The target is a polymerase nucleotidyl transferase domain-containing protein.

Target sequence: MIKPKKIKVIIKRISEKIQREYRPQKIILFGSYAWGKPGRYSDIDLFIIKKTKARHIDRSIEIRKILTKENGMVGLDPIVYTPDETDHRLRIGDDFIRKIMAKGMVLYG

Starting binder: NEVEKELRKEFEKVKEKAKEYGLPIFSYKELASLLYDYADKVGNEELLKIFNSKGGPYSPEKLLKVLKAMSKEEFEKFFKFLQ

The predicted pose of the binder on its target:
């Protein structure tokens, strides 16, 4: 079981490595570690805004490759949208993206 | 709980089928994100209605409902969309 102070260090380390190697526009922590009660097996949920032409499915693969060691035994669940995709989702009423943008913890950007 | 158990079973079926298309899918939230993008792009109003209901599109209940609403033909279209 990862202690609360240790998980904050892990999240900070993850954010910093993504900043250096992926160079996104924004990183937002959401889910149980941001607005809920994280359990023993809770994933670190990241919403990442990155201008890219990569296919949606390939973006999470790239993040997972960058972070194979930094998340330790904690599961990682990255979701990557471009700025245009994020704006589009907000316009069509994606309540999940609205909640992330309103209540998520901005780690970078 | 019973929804999460059933979602796990359905998710594993989807992961196995996606491998046949060369598509690694690692989490149910990632799958929900991809399905929402698909539904939006192709204009599948039934799936969008499920995704846009209260509680957010990534809840286990909604993802399970979406997966159960999709036919084999719709899954094939989805996997081809991802390629």

All structures and binding outcomes here were computed, and none was checked by experiment.

Step 1 made two loop mutations in the binder, S27->W and Q83->W. S27 had hydrogen-bonded to target D77, and the backbone of Q83 to target R55. The pair was a probable severe impairment, so the starting design remained the reference, the best so far. No reliable binding pose emerged, leaving neither tryptophan individually to blame.

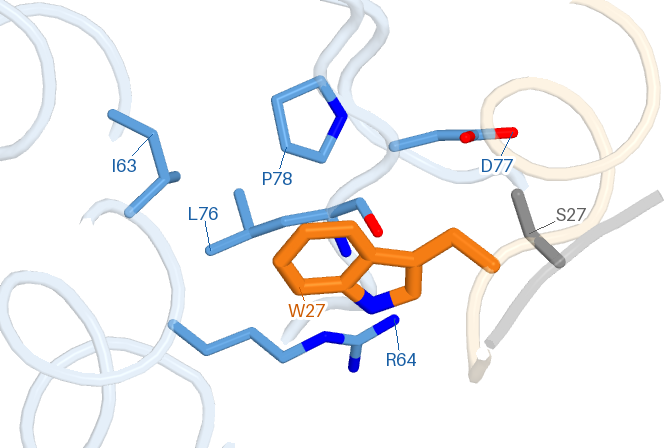
S27->W near target R64, L76 and D77, with the old side chain gray, the new one orange and target residues blue. Only one of the repeated predictions is pictured each time, with dashes for its possible hydrogen bonds; the text goes by what most predictions agree on, which may be fewer bonds.

Step 2 combined L23->W, at a loop residue resting on target I57, with Y36->M in helix 2, where the tyrosine lay against target R89 and D94. The reference was predicted to remain the better binder. W23 reached both I57 and I61, but M36 only grazed the target, and the pose shifted, perhaps to accommodate the bulky tryptophan.

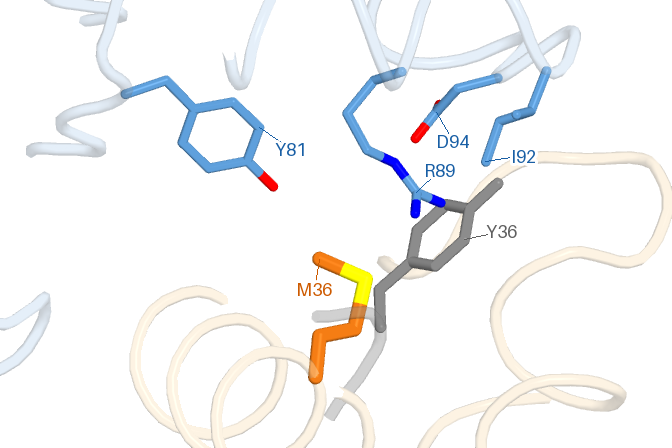
Y36->M beside target Y81, R89 and D94.

Step 3 was E30->P alone, replacing a helix 2 glutamate that hydrogen-bonded to target S60. Predicted binding was weaker. Proline sat against target D77 but could not supply that bond, and it may also have strained the helix.

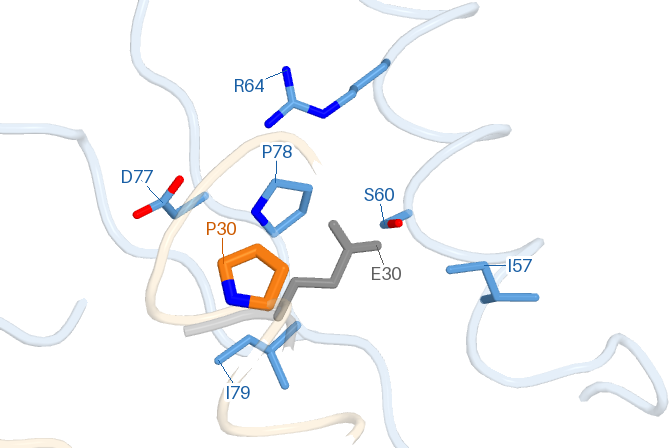
E30->P near target S60, R64 and D77.

Step 4 brought F26->Q, G56->K and Y58->V, all in loops. F26 had leaned on target R64, G56 had no lasting contact, and Y58 had hydrogen-bonded to target Y81 while touching F96. In simulations, the variant was predicted to bind far less favorably than the reference and found no convincing pose. Removing two aromatic contacts at once was a plausible cause.

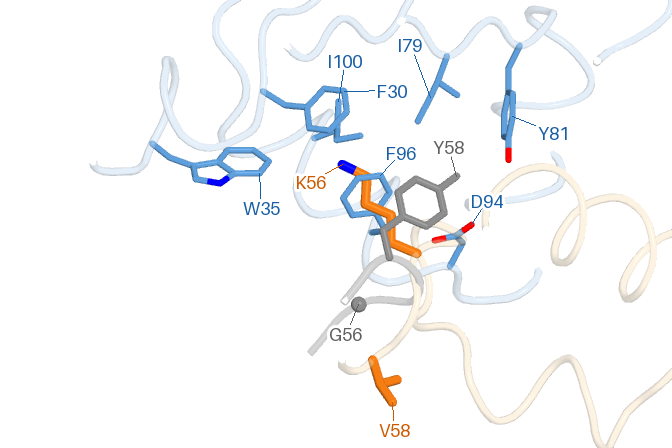
G56->K and Y58->V, laid onto the earlier design's pose, near target Y81, D94 and F96.

Step 5 tried L23->V, S27->Y and E30->M, whose old side chains met target I57, D77 and S60 respectively. This was a probable impairment. V23 kept its contact, Y27 spread over target R64, L76, D77 and P78, and M30 covered I57 and S60. The extra packing apparently could not repay the lost hydrogen bonds at 27 and 30, plus the links from binder D37 and D40 to target R89 and H88.

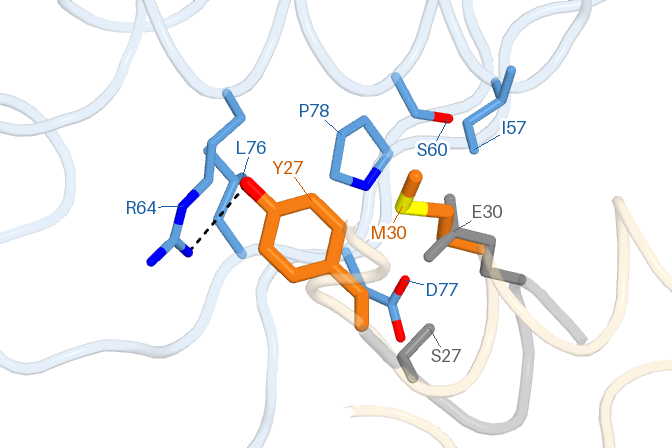
E30->M and S27->Y among target I57, S60, R64 and D77.

Step 6 introduced Y36->I, Y58->F, A69->K and K72->E. Y36 had contacted target R89 and D94, Y58 had contacted target Y81 and F96, and the other two had no steady partner. The variant was predicted to outperform the reference and replaced it. F58 stayed on F96 without the hydroxyl bond, I36 merely brushed R89, and K69 and E72 stayed off the interface. Binder D37 traded its R89 salt bridge for contact with target H56. These contacts did not explain the gain, though evidently neither tyrosine was essential.

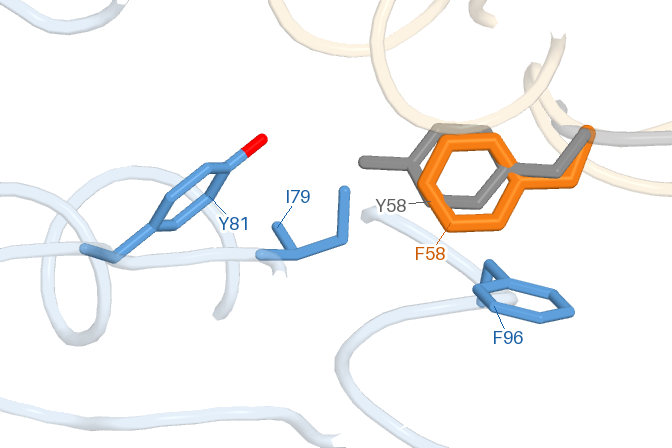
Y58->F beside target I79, Y81 and F96.

Step 7 was L82->F in helix 5, where the leucine's backbone hydrogen-bonded to target R55. Computed binding was weaker. The ring settled on target I57, but the backbone bonds from both 82 and 83 to R55 disappeared, suggesting that it displaced the binder's tail.

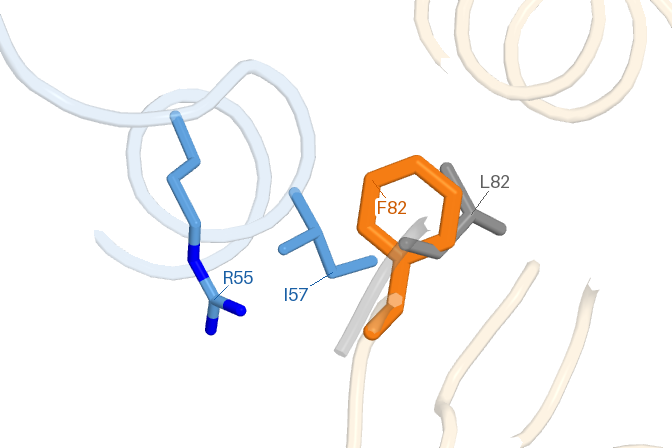
L82->F beside target R55 and I57.

Step 8 combined P24->I, E30->F and D37->N. P24 had touched target I61, E30 had bonded to target S60, and D37 had lain on target H56, near the like-charged E85. The variant was computed to bind less favorably than the reference. I24 lost contact, the new phenylalanine covered I57 and S60, and N37 stayed on H56. Again, packing at binder position 30 seemed a poor substitute for a hydrogen bond.

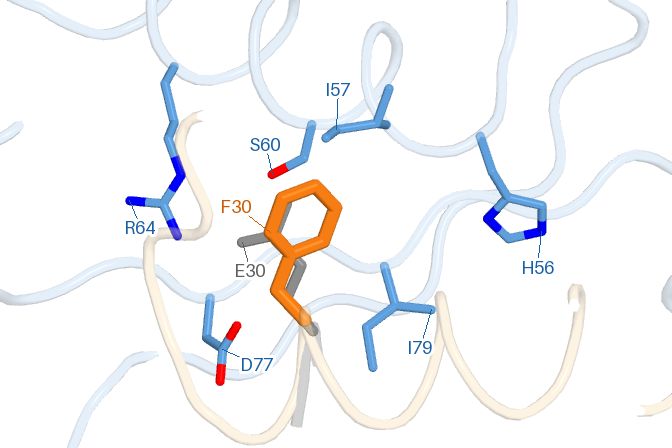
E30->F near target I57, S60 and R64.

Step 9 made F26->H, K29->G and G55->Y. F26 had rested on target R64, K29 in helix 2 had formed a salt bridge with target D45 and touched D77, and G55 had skimmed target D95. The set was a probable major impairment. H26 hydrogen-bonded to R64, G29 offered D77 only a backbone bond, and Y55 hardly reached target F96. Losing the positive charge between two aspartates was a likely contributor.

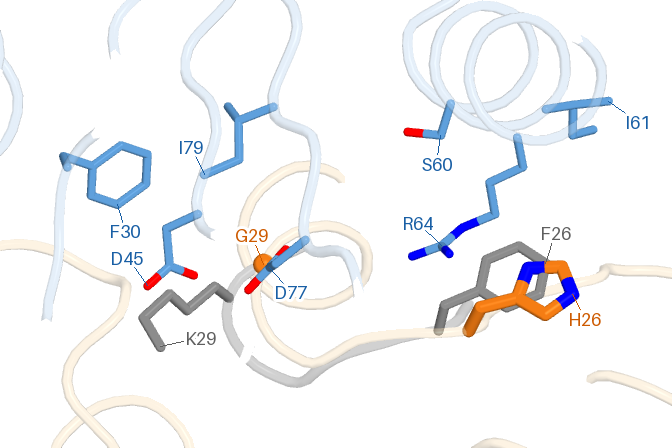
K29->G and F26->H near target D45, R64 and D77.

Step 10 changed helix 2 with E30->D, L34->V and D37->E. The old residues had bonded to target S60, packed against H56 and I57, and touched H56, respectively. The variant was expected to beat the reference and took its place. D30 kept the S60 bond and added a salt bridge to target R64, while V34 preserved the packing. The longer E37 reached target R55 and the backbone of H56. Better-placed carboxylates probably helped, although no mutation was tested alone.

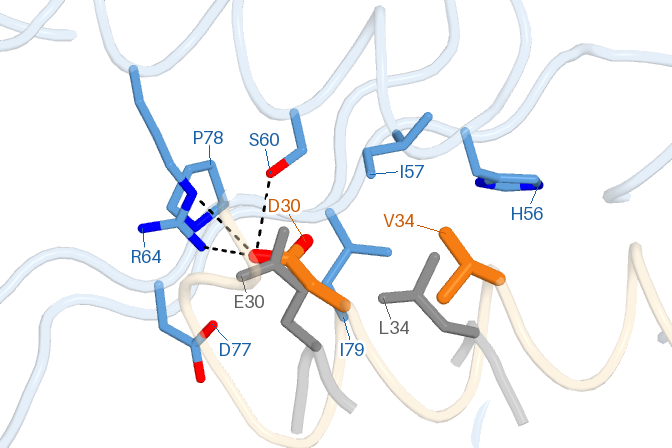
E30->D and L34->V among target H56, I57, S60 and R64.

Step 11 paired G56->T, at a loop glycine grazing target D94 and D95, with L82->Y, at the leucine contacting target R55 and I57. Predicted binding was much weaker. T56 met target F96, while Y82 kept the R55 backbone bond but left I57. The loop may have needed glycine's flexibility, or position 82 may have been unsuited to rings.

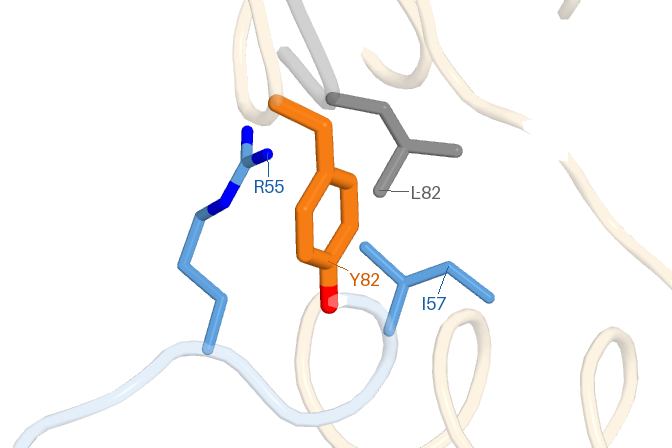
L82->Y beside target R55 and I57.

Step 12 tried F26->Y, S27->E and F58->L. F26 had covered target S60, I61 and R64, S27 had bonded to target D77, and F58 had touched target Y81 and F96. In the modelled complex, the variant was expected to bind far less favorably than the reference. Y26 retained only R64, while L58 kept its partners and added target I97. E27 put a negative charge beside target D43 and D77, making repulsion the leading suspect.

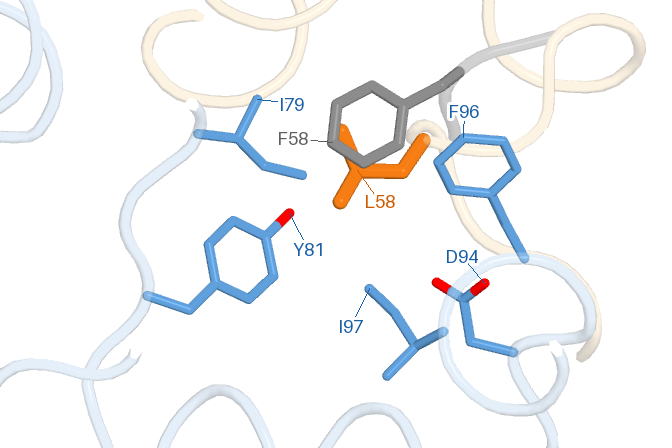
F58->L among target Y81, F96 and I97.

Step 13 made D30->E, P57->A and F58->Y. D30 had engaged target S60 and R64, loop residue P57 had touched target R89, and F58 had lain on target Y81 and F96. It was a probable wash, and the reference stayed. E30 kept both partners but sat near the negative D77, A57 made a backbone bond to target D94, and Y58 regained its Y81 bond. These gains may have been offset by lost packing at binder L23 and F26.

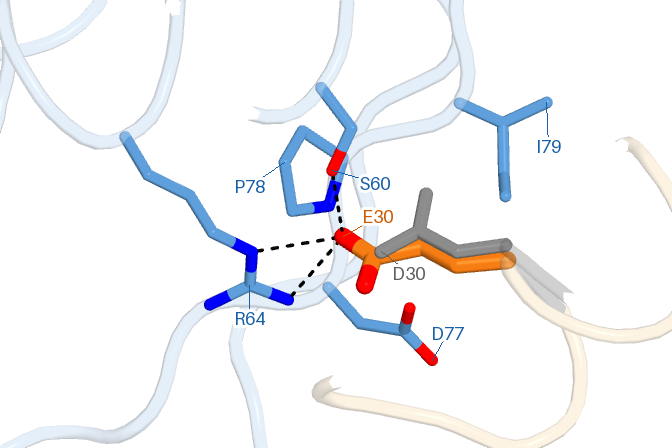
D30->E near target S60, R64 and D77.

Step 14 combined S33->D and V34->F in helix 2. Both old residues had touched target H56, and V34 also touched I57. The variant was predicted to be the better binder and became the reference. D33 added a hydrogen bond to H56, and F34 extended its packing to target S60. Either or both could have outweighed the contacts lost at binder L23 and F26.

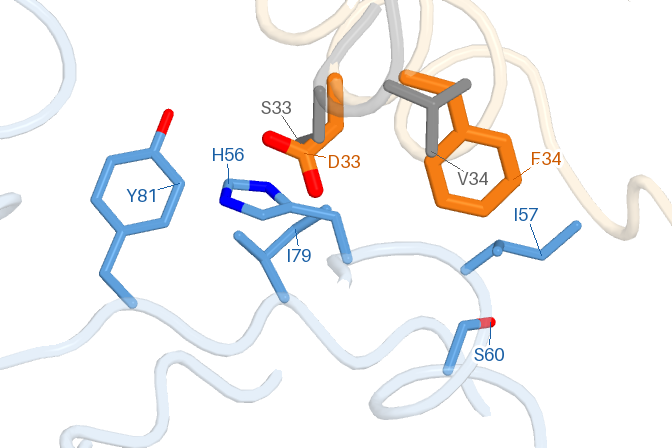
V34->F and S33->D against target H56, I57 and S60.

Step 15 brought D30->N, F58->L and Q83->S. D30 had bonded to target S60 and R64, F58 had rested on target F96, and Q83 had only brushed target R55. Modelled binding was weaker. L58 and S83 kept similar contacts, and N30 hydrogen-bonded to both partners but could form no salt bridge. That missing charge probably mattered, though binder D33 also lost its H56 bond.

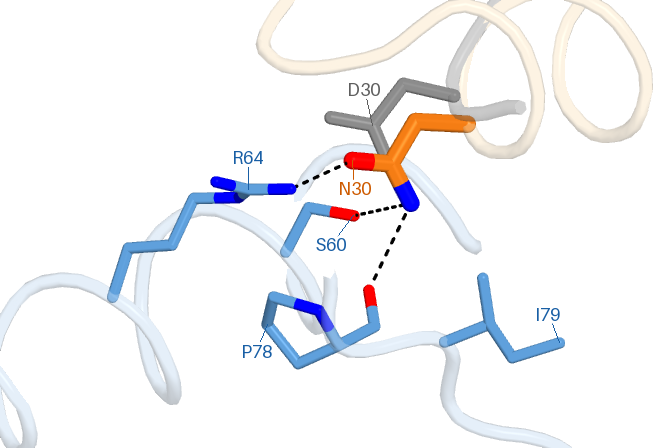
D30->N beside target S60 and R64.

Step 16 made D30->E, F34->Y, F51->Y and N52->E. D30 had held target S60 and R64, and F34 had covered target H56, I57 and S60. In helix 3, F51 had grazed target R89 and N52 had hydrogen-bonded to it. Simulations predicted that the variant would bind less favorably than the reference. E30 kept its bonds, Y34 bonded to S60, and Y51's backbone bonded to R89. However, E52 lost contact and binder G55 lost its backbone bond to target D95, which may explain the decline.

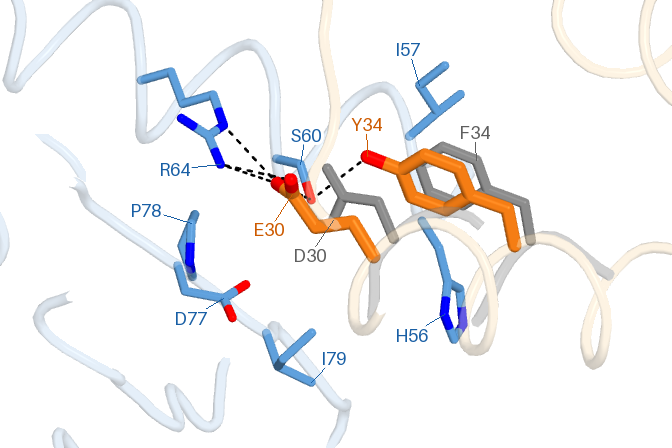
D30->E and F34->Y among target H56, I57, S60 and R64.

Step 17 was K29->R alone. The lysine had formed salt bridges with target D45 and D77 and touched target F30, I79 and F96. This was a probable improvement and became the reference. Arginine kept both bridges and packed against D77 in place of F96, while binder D33 and F58 gained contact with I79. Its broad, flat guanidinium group likely spanned the two carboxylates better.

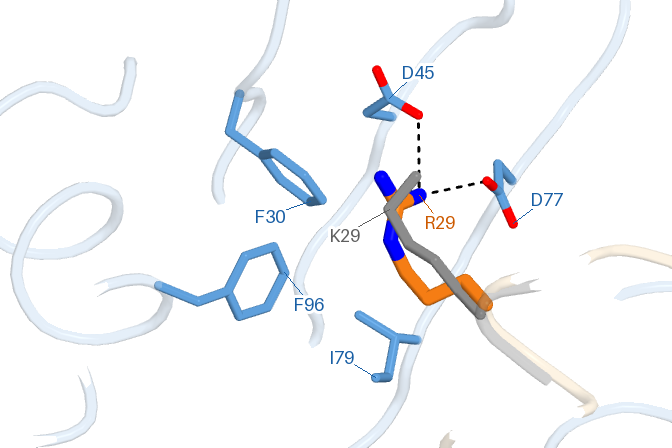
K29->R among target F30, D45, D77 and I79.

That design was the best overall, predicted to bind far better than the start and with a confidently modelled interface. It carried K29->R, E30->D, S33->D, L34->F, Y36->I, D37->E, Y58->F, A69->K and K72->E.

Final binder: NEVEKELRKEFEKVKEKAKEYGLPIFSYRDLADFLIEYADKVGNEELLKIFNSKGGPFSPEKLLKVLKKMSEEEFEKFFKFLQ

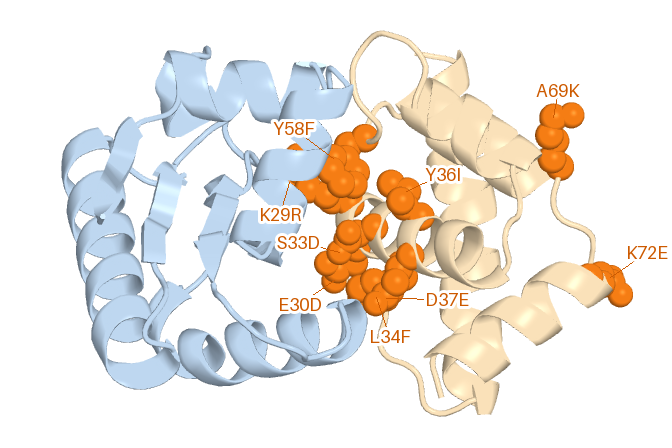
The final complex, with the target pale blue, the binder pale orange and the side chains that differ from the start as orange spheres.

For this target, the predictions favored an interface carried by binder helix 2. Position 29 did best with arginine between target D45 and D77, and 30 with a carboxylate reaching target S60 and R64. Acids at 33 and 37 bonded to target H56, while phenylalanine at 34 covered H56 and I57. Support came from F26 on target R64, a small polar S27 at D77, N52 at R89, an aromatic 58 on F96, and L82 beside R55 and I57.

The predictions argued against proline at 30 and phenylalanine at 82, each tested alone. With less certainty, since the mutations came in groups, they also disfavored other uncharged residues at 30, bulk or negative charge at 27, removing the charge at 29, and replacing the loop glycines at 55 and 56.